Researcher: A lone histidine stands out among the alanines, threonines and valines on the strands of this site. The target is a DUF4399 domain-containing protein from Nitrospinota, and the binder is a three-helix miniprotein of 75 residues.

The target sequence is: MSKLFFKLHVTLLSLLVLTAGTALAGTRAIAISEPSNGATVQNPVKVCLVTHNVTVEPAKKGVNDGKGHHHILVDADLPKDLSQPIGKDAQHIHMGDGSTCKEIRLEPGMHVIRGLFAQGNHVPYNPPITATVIVNVQ

The starting binder is: DRAREVDDAYIEYLRRAGQEIKRAAAASGSGRLSSAQRRGIFLRHAEEFLAQFEPSETERYIREITIALRQLAAQ

Predicted starting complex, target first:
């Protein structure tokens, strides 16, 4: 009996996710619109992000609640300390000009690509506003 | 730690879903799946991931999954 109710709750949640335009109302989110998860791609890899209930602006506009810019994380975990600015290196790519797409070059093989939306001072939101896909680079 | 375990499982779910979508597309006559087919595969793997953990541990991932399903519907 309890296992049946648990399965019904999981199945109902999945149906709500599938049909839930309203489940996103008010939720701050991003998604990687390109590449698709699991895609096989060639260099340069075009990475595009879209927003829901947050607005992209250049970092120079300063810290404005509900606004910010994208970062692309390549084969890196989310920062453990969300109170600190995101570092800048080969694994932490900055889109501080307010762009929504960026071409990057990756070694051949499988990569984990994350988007992470941050405030004008490059500090992520908490909880993090993030998205993840797997890509295969030829 | 527990947060790392949940994230590792999430990455594995993405990998498995992507592999299944790729294999199913390769087996199709057109080399492509419909949006509904891709969403179905993605959702099945997402449900398997969500079933492994308590709801409080996966709240962030539900938001990512929901957005990803919307992106697949738009393609």
């Amino acid at each position: 009996m309890s296992k049946l109710f648990f399965k019904l709750h999981v199945t109902l949640l999945s149906l709500l996710v599938l049909t839930a335009g309203t489940a996103l109302a008010g939720t701050r989110a991003i998604a990687i619109s390109e590449p698709s998860n699991g895609a096989t791609v060639q260099n340069p890899v075009k990475v595009c992000l879209v927003t829901h209930n947050v607005t992209v602006e250049p970092a120079k506009k300063g810290v404005n609640d509900g606004k910010g810019h994208h970062h692309i994380l390549v084969d890196a975990d989310l920062p453990k300390d969300l109170s600190q600015p995101i570092g800048k290196d080969a694994q932490h790519i900055h889109m501080g000009d307010g762009s929504t797409c960026k071409e990057i070059r990756l070694e051949p093989g499988m990569h984990v690509i994350r988007g992470l939306f941050a405030q004008g001072n490059h500090v992520p939101y908490n909880p993090p506003i993030t998205a993840t896909v797997i890509v295969n680079v030829q | 730690d527990r947060a790392r375990e949940v994230d590792d499982a999430y990455i594995e779910y993405l990998r498995r879903a992507g592999q299944e979508i790729k294999r199913a597309a390769a087996a199709s006559g057109s080399g492509r799946l419909s949006s509904a087919q891709r969403r179905g595969i993605f959702l099945r793997h997402a449900e398997e991931f969500l079933a492994q953990f308590e709801p409080s541990e996966t709240e962030r991932y539900i938001r990512e999954i929901t957005i990803a399903l919307r992106q697949l519907a738009a393609q």

How do they meet?

Modeller: Every structure and outcome here is a prediction, and none rests on a binding measurement. The binder's first helix runs past the target's Asn37, Asp77, Val112 and Arg114. Its second lies against the target's Ser14 and Leu18, and its third covers the target's Leu24, Ala29, Ala31, Thr130 and that histidine, His52.

Researcher: What does Ile67→Phe do in the binder's third helix?

Modeller: This variant is predicted to bind better. Isoleucine rests on the target's Leu24, Ala29, Ala31 and His52. Phenylalanine keeps those neighbours and also reaches Ile30, Val50 and Thr51, while the binder's Gln71 moves from target Ala31 to Val50. The small alanines probably leave room that a broad ring fills more completely. Phe67 is carried forward.

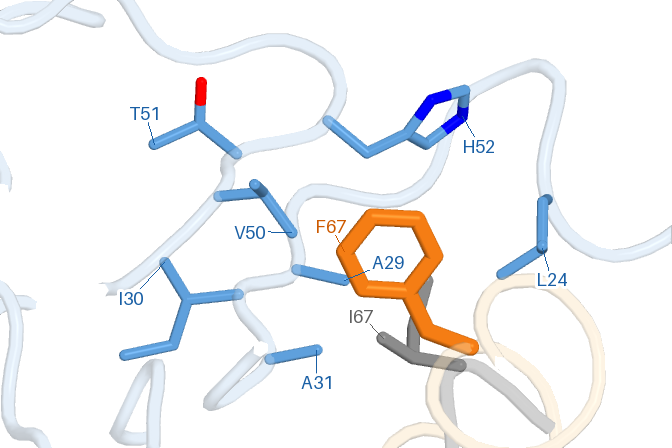
Ile67→Phe, with the old side chain in gray, the new in orange, and target residues including Ala29, Val50 and His52 in blue. These views use one predicted model apiece and draw its polar contacts as dashes; the text counts only contacts that most of the models share.

Researcher: And Phe67→Asp at the same position?

Modeller: Predicted binding is worse than with phenylalanine. Aspartate only grazes the target's Leu24, Ala29 and Ile30, and no longer reaches the strand bearing His52. A short, charged side chain likely covers too little of this patch and is costly to strip of water.

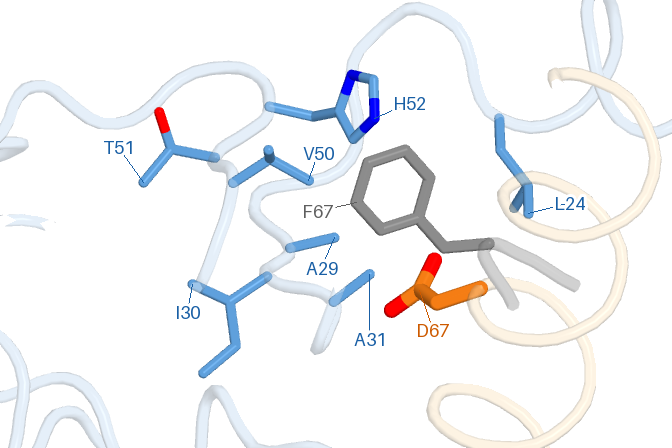
Phe67→Asp beside target Leu24, Ala29, Ile30 and His52.

Researcher: How about Ile11→Asp in the first helix with Ala51→Ser in the second?

Modeller: Together they are predicted to bind far worse. Binder position 11 trades its packing against target Val112 for a salt bridge to Arg114, close to the negative Asp77. The binder's Asp7 loses its own bridge to that arginine, while its Ser51 settles against target His9, which alanine hardly reaches. Lost nonpolar contact and crowded acids could explain the drop, though the two replacements are not separated.

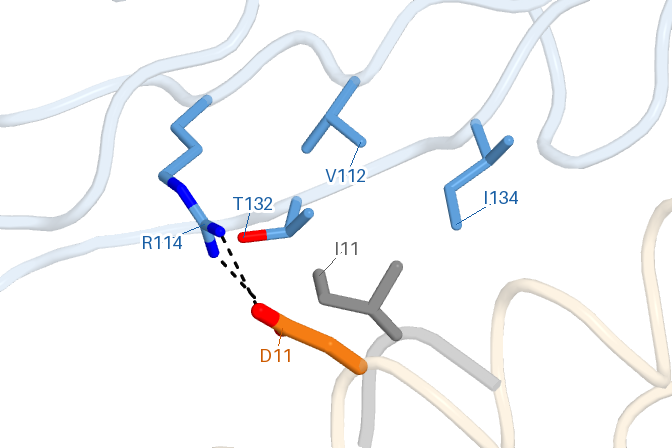
Ile11→Asp with target Val112, Arg114, Thr132 and Ile134.

Researcher: What happens with Arg4→His, near the start of the binder?

Modeller: It is predicted to bind far worse, with no reliable placement on the target. Arg4 forms a salt bridge with target Asp77, despite lying near the positive Lys80. Histidine is shorter and mostly neutral, so it probably cannot maintain that pairing.

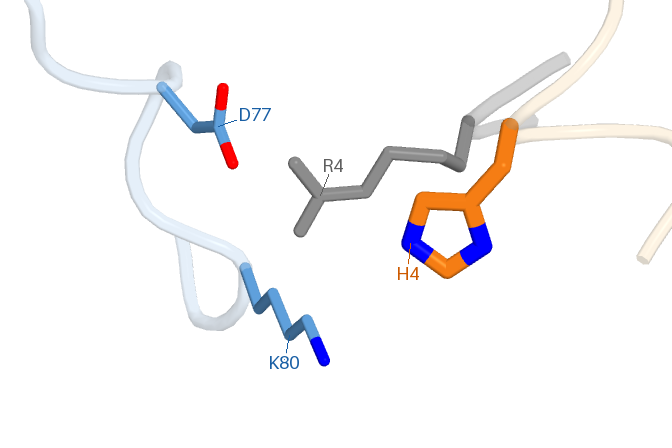
Arg4→His laid onto the earlier design's pose, near target Asp77 and Lys80.

Researcher: Further along that helix, what about Leu14→Gln?

Modeller: Modelled binding is far worse, and the arrangement of the complex becomes uncertain. Leu14 nestles against the target's Asn37 and Thr132, and its backbone hydrogen-bonds to that asparagine. Glutamine has the same backbone, so the likelier problem is a polar amide where leucine supplies nonpolar packing.

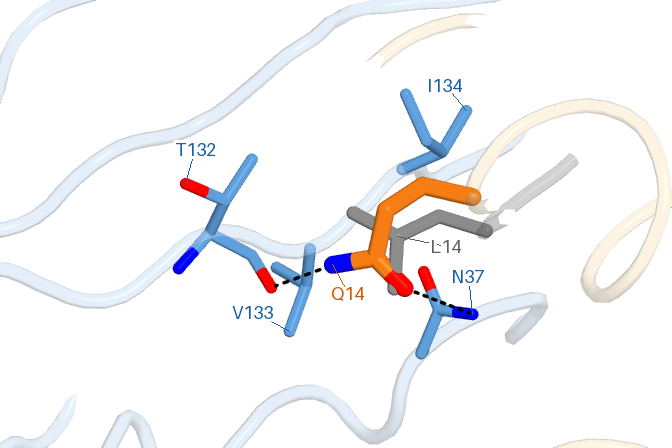
Leu14→Gln among target Asn37, Thr132, Val133 and Ile134.

Researcher: How does Glu64→Met fare in the third helix?

Modeller: The prediction is for far worse binding. Glu64 lies against target Thr130, whereas the methionine variant finds no dependable pose. Methionine has similar reach but lacks the carboxylate, which suggests that this threonine-bearing strand prefers a good hydrogen-bond acceptor.

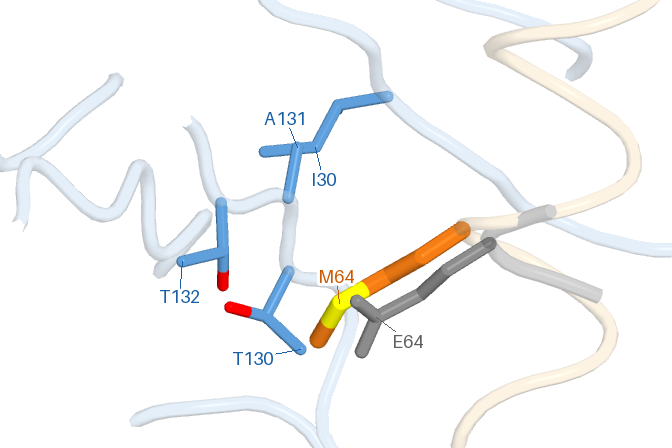
Glu64→Met overlaid on the earlier pose, with target Ile30, Thr130, Ala131 and Thr132.

Researcher: And Glu64→Lys?

Modeller: That too is predicted to bind far worse, and no trustworthy contacts replace glutamate's with target Thr130. Being long and polar is apparently insufficient. Lysine reverses the charge and, like methionine, cannot accept hydrogen bonds as glutamate does.

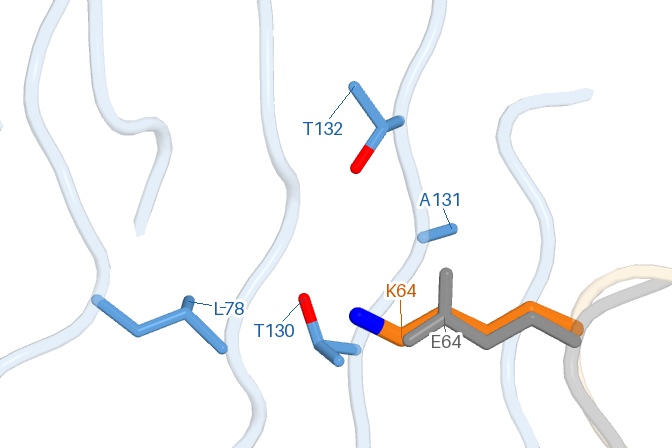
Glu64→Lys overlaid on the earlier pose, with target Leu78, Thr130, Ala131 and Thr132.

Researcher: What comes of pairing Ile11→Glu in the first helix with Arg70→Leu in the third?

Modeller: This variant is expected to bind far worse. Leu70 keeps arginine's contact with target Leu24 and adds Ala20. Glu11 gives up target Val112 and pairs with Arg114 near Asp77, and the binder's Asp7 again loses its salt bridge. The resemblance to the Asp11 variant points to the acid at position 11, although neither variant isolates it.

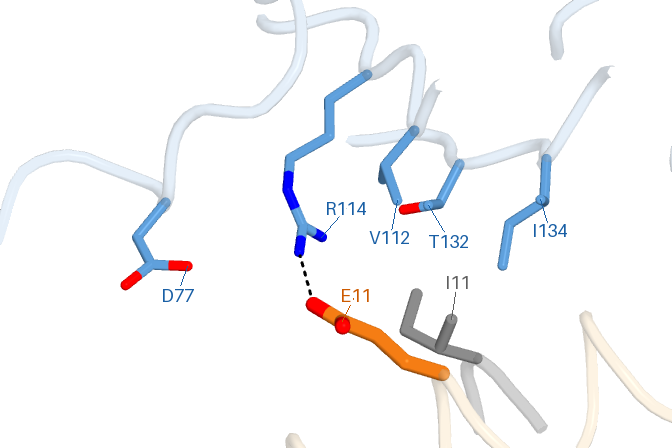
Ile11→Glu near target Asp77, Val112 and Arg114.

Researcher: What about Tyr10→Ile in the first helix?

Modeller: Far worse binding is predicted, and the binder has no well-defined position. Tyr10 only brushes target Thr132, so its contacts do not explain so large an effect. Possibly the ring supports the binder's own fold in a way that a branched side chain cannot.

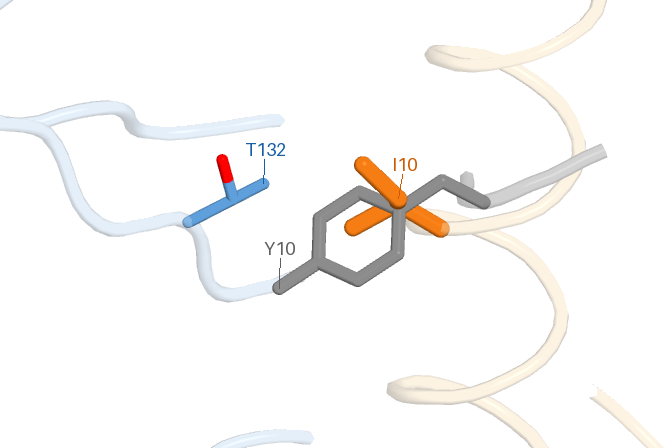
Tyr10→Ile next to target Thr132.

Researcher: Suppose Ile11→Thr in the first helix comes with Ile62→Phe in the third.

Modeller: The pair is predicted to bind far worse, with no convincing complex. In the best design so far, Ile11 touches target Val112 and Ile62 touches target Leu16. Threonine offers less nonpolar surface, and phenylalanine may be too bulky for its place. Either or both could be responsible.

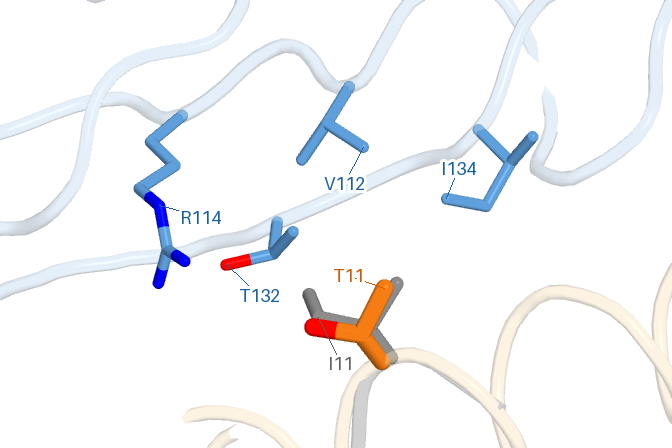
Ile11→Thr placed on the earlier pose, with target Val112, Arg114, Thr132 and Ile134.

Researcher: What does Leu50→Lys do in the second helix?

Modeller: Computed binding is far worse, and the pose is unresolved. Leu50 makes only glancing contact with target Leu13, which is little to lose. A charge may be unwelcome beside that leucine-rich stretch of the target, or it may disturb packing between the binder's helices.

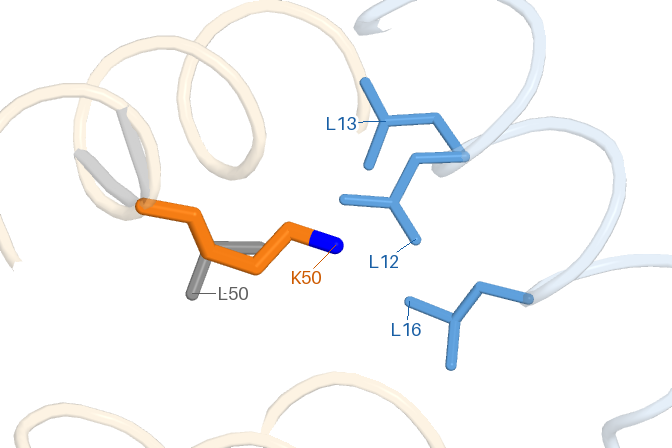
Leu50→Lys placed on the earlier pose, beside target Leu12, Leu13 and Leu16.

Researcher: Back in the third helix, how does Phe67→Leu compare?

Modeller: Leucine is predicted to bind worse. It holds on to the target's Leu24, Ala29, Ile30 and Ala31, but falls short of Val50, Thr51 and His52. Nonpolar character alone seems insufficient here, and the ring's reach probably lets it span both strands.

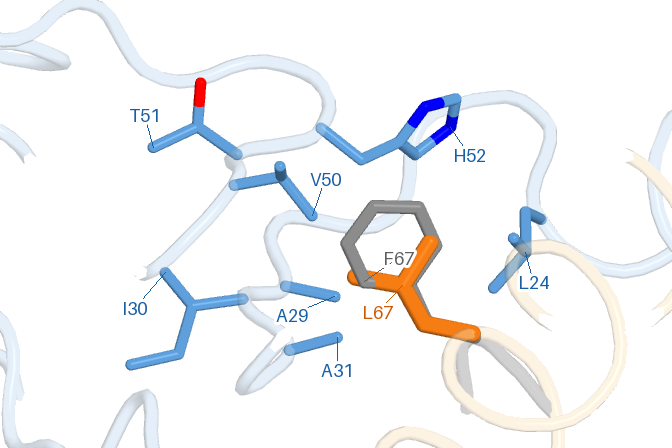
Phe67→Leu with target Leu24, Ala31, Val50 and His52.

Researcher: And Tyr10→His in the first helix?

Modeller: Predicted binding is about the same, so Tyr10 stays. Histidine sits more closely against target Thr132 than tyrosine does. The binder's Glu64 gains hydrogen bonds to target Thr130 and Thr132, while its Arg60 leaves target Pro128 and Thr130, and these changes may offset each other. Set beside the isoleucine variant, this suggests that position 10 suits a flat ring.

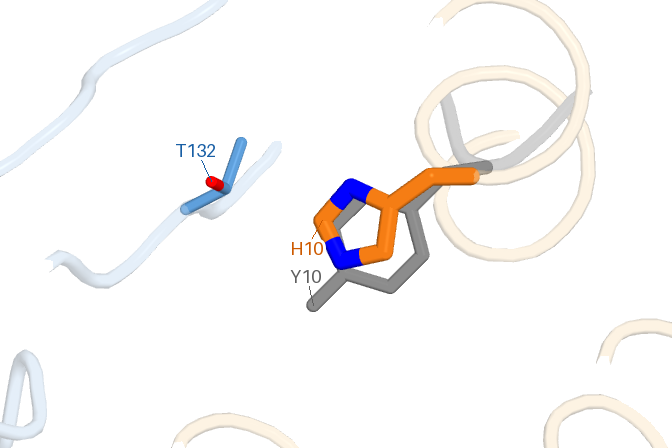
Tyr10→His next to target Thr132.

Researcher: What about Leu14→Ala together with Phe67→Met?

Modeller: That combination is modelled as binding far worse, and it cannot be placed with confidence. Alanine would remove most of leucine's packing against target Asn37 and Thr132, and flexible methionine lacks the flat face that extends from target Ala29 to His52. Both helices may lose their hold, but their shares cannot be told apart.

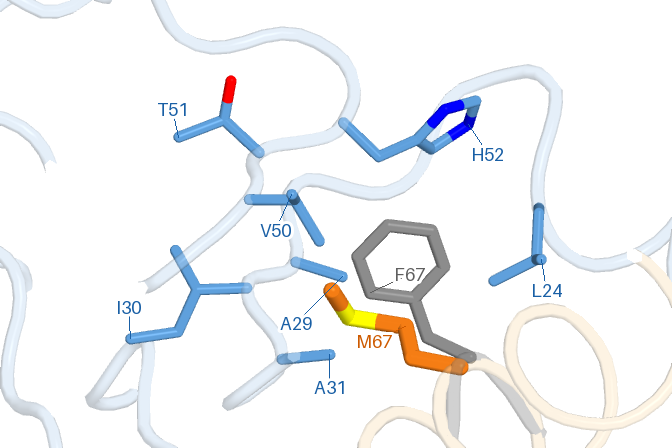
Phe67→Met laid onto the earlier pose, with target Leu24, Ala29, Val50 and His52.

Researcher: How does Arg63→Pro fare in the third helix?

Modeller: It is predicted to bind better. Proline rests on target Thr27, as arginine does. The binder's Glu64 gains hydrogen bonds to target Thr130 and the backbone of Thr132, plus contact with Ala131, while its Arg60 loses target Thr130. Proline often disrupts helices, but near the start of one it may help set the local shape. Similar Glu64 contacts appear in variants that do not improve, so they are an incomplete explanation. Pro63 joins Phe67 in the best design so far.

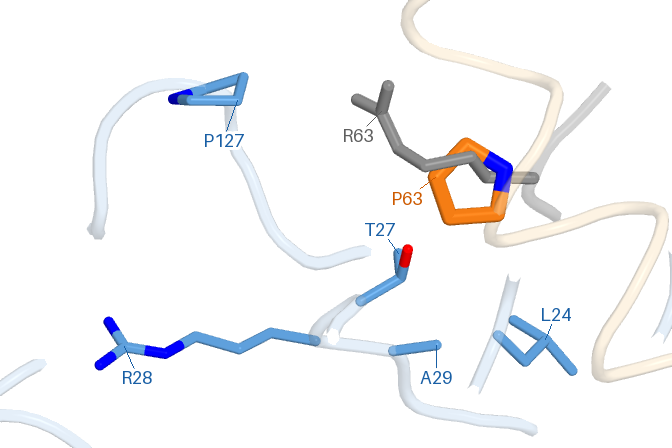
Arg63→Pro among target Leu24, Thr27, Arg28 and Pro127.

Researcher: What follows from Leu14→Phe and Lys22→Glu, both in the first helix?

Modeller: Binding is predicted to be far worse, and the binder shifts on the target. Phe14 still touches target Asn37, but loses the backbone hydrogen bond to it and leucine's packing against Thr132 and Ile134. Glu22 finds no lasting partner, whereas lysine hydrogen-bonds to target Thr40. The ring may be too large, though the charge reversal could also contribute.

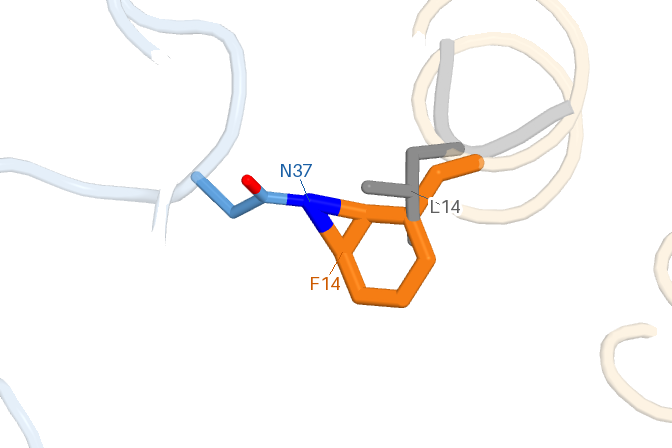
Leu14→Phe near target Asn37, with the old binder laid onto the new pose.

Researcher: And Phe67→Glu in the third helix?

Modeller: This variant is predicted to bind far worse, with no credible pose. Glutamate would put a charge where the ring covers the target's Leu24, Ala29, Val50 and their neighbours. As with aspartate, an acid seems poorly suited to that largely nonpolar surface.

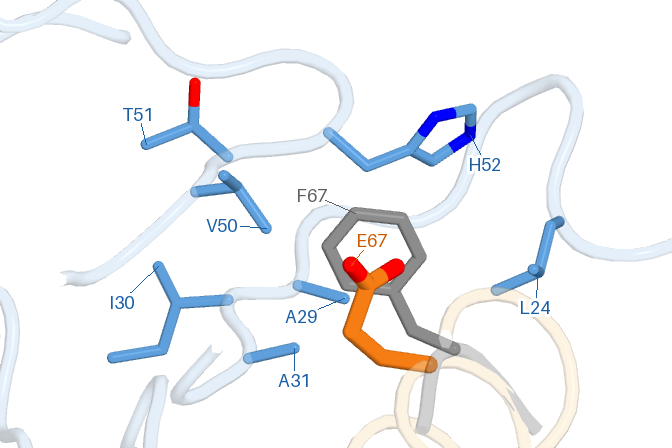
Phe67→Glu overlaid on the earlier pose, with target Leu24, Ala29, Val50 and His52.

Researcher: What do Arg39→Val and Phe42→Tyr do in the second helix?

Modeller: With both, the design is predicted to bind better. Phe42 has no persistent target contact, but tyrosine, with its added hydroxyl, hydrogen-bonds to target Asn37. Neither arginine nor valine at binder position 39 engages the target steadily. The pose shifts, and the binder's Lys22 moves its hydrogen bond from target Thr40 to the backbone of Gly38. The tyrosine bond is a plausible cause, but valine could act indirectly. Both are carried forward.

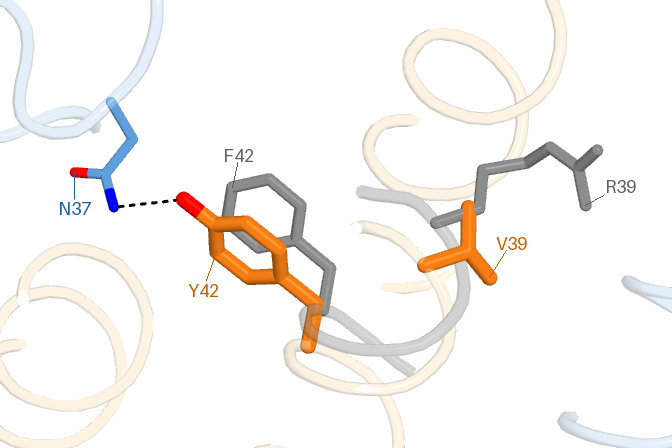
Phe42→Tyr and Arg39→Val, shown with target Asn37.

Researcher: How about Lys22→Leu in the first helix?

Modeller: Predicted binding is essentially unchanged, and Lys22 stays. Leucine loses the hydrogen bond to target Gly38 and merely skims that residue, while the binder's Asp1 gains a salt bridge with target Lys80. Either the lysine's bond matters little or the new pairing compensates.

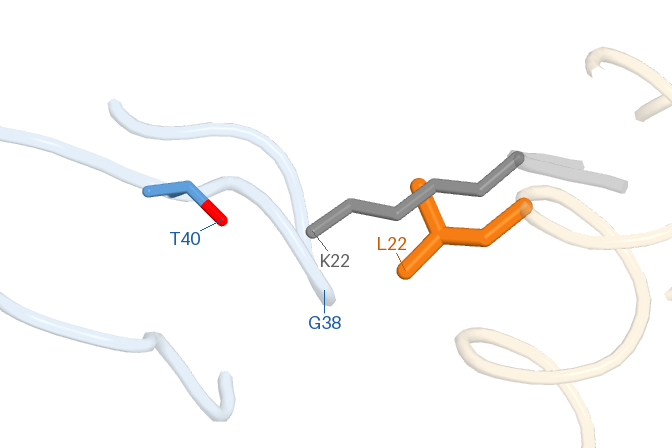
Lys22→Leu beside target Gly38 and Thr40.

Researcher: Which design is best overall?

Modeller: The one combining Arg39→Val, Phe42→Tyr, Arg63→Pro and Ile67→Phe. It is predicted to bind far better than the starting binder, and its interface is modelled with confidence.

Its sequence is: DRAREVDDAYIEYLRRAGQEIKRAAAASGSGRLSSAQRVGIYLRHAEEFLAQFEPSETERYIPEITFALRQLAAQ

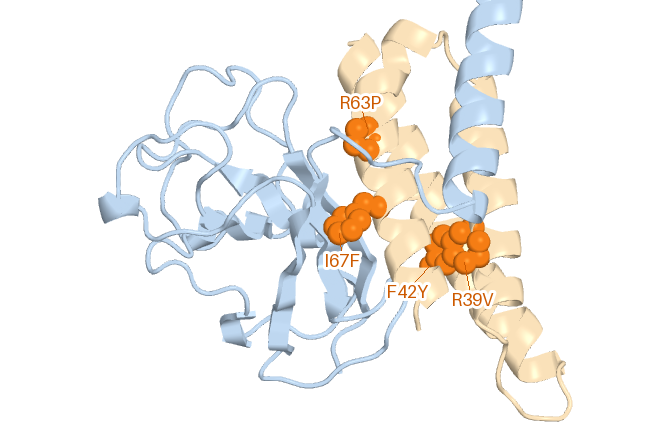
The whole final complex, with the target in pale blue, the binder in pale orange, and side chains that differ from the start as orange spheres.

Researcher: So what does this target want from a binder?

Modeller: On the binder's third helix, the predictions favor phenylalanine at 67, spanning the target's strands from Ala29 to His52. They also favor glutamate at 64, hydrogen-bonding to target Thr130 and Thr132, and proline at 63 against target Thr27.

On the first helix, they favor arginine at 4 for target Asp77, isoleucine at 11 for target Val112, and leucine at 14 for target Asn37, Thr132 and Ile134. Binder position 10 appears to need a ring, while 22 accepts lysine or leucine. On the second helix, they favor leucine at 50 and a tyrosine at 42 that reaches target Asn37, though the tyrosine is seen only alongside the binder's Val39.

They argue against acids or smaller aliphatic side chains at binder position 67, methionine or lysine at 64, histidine at 4, isoleucine at 10, glutamine at 14 and lysine at 50. Paired replacements also suggest, less firmly, avoiding polar or acidic residues at 11 and side chains much smaller or larger than leucine at 14.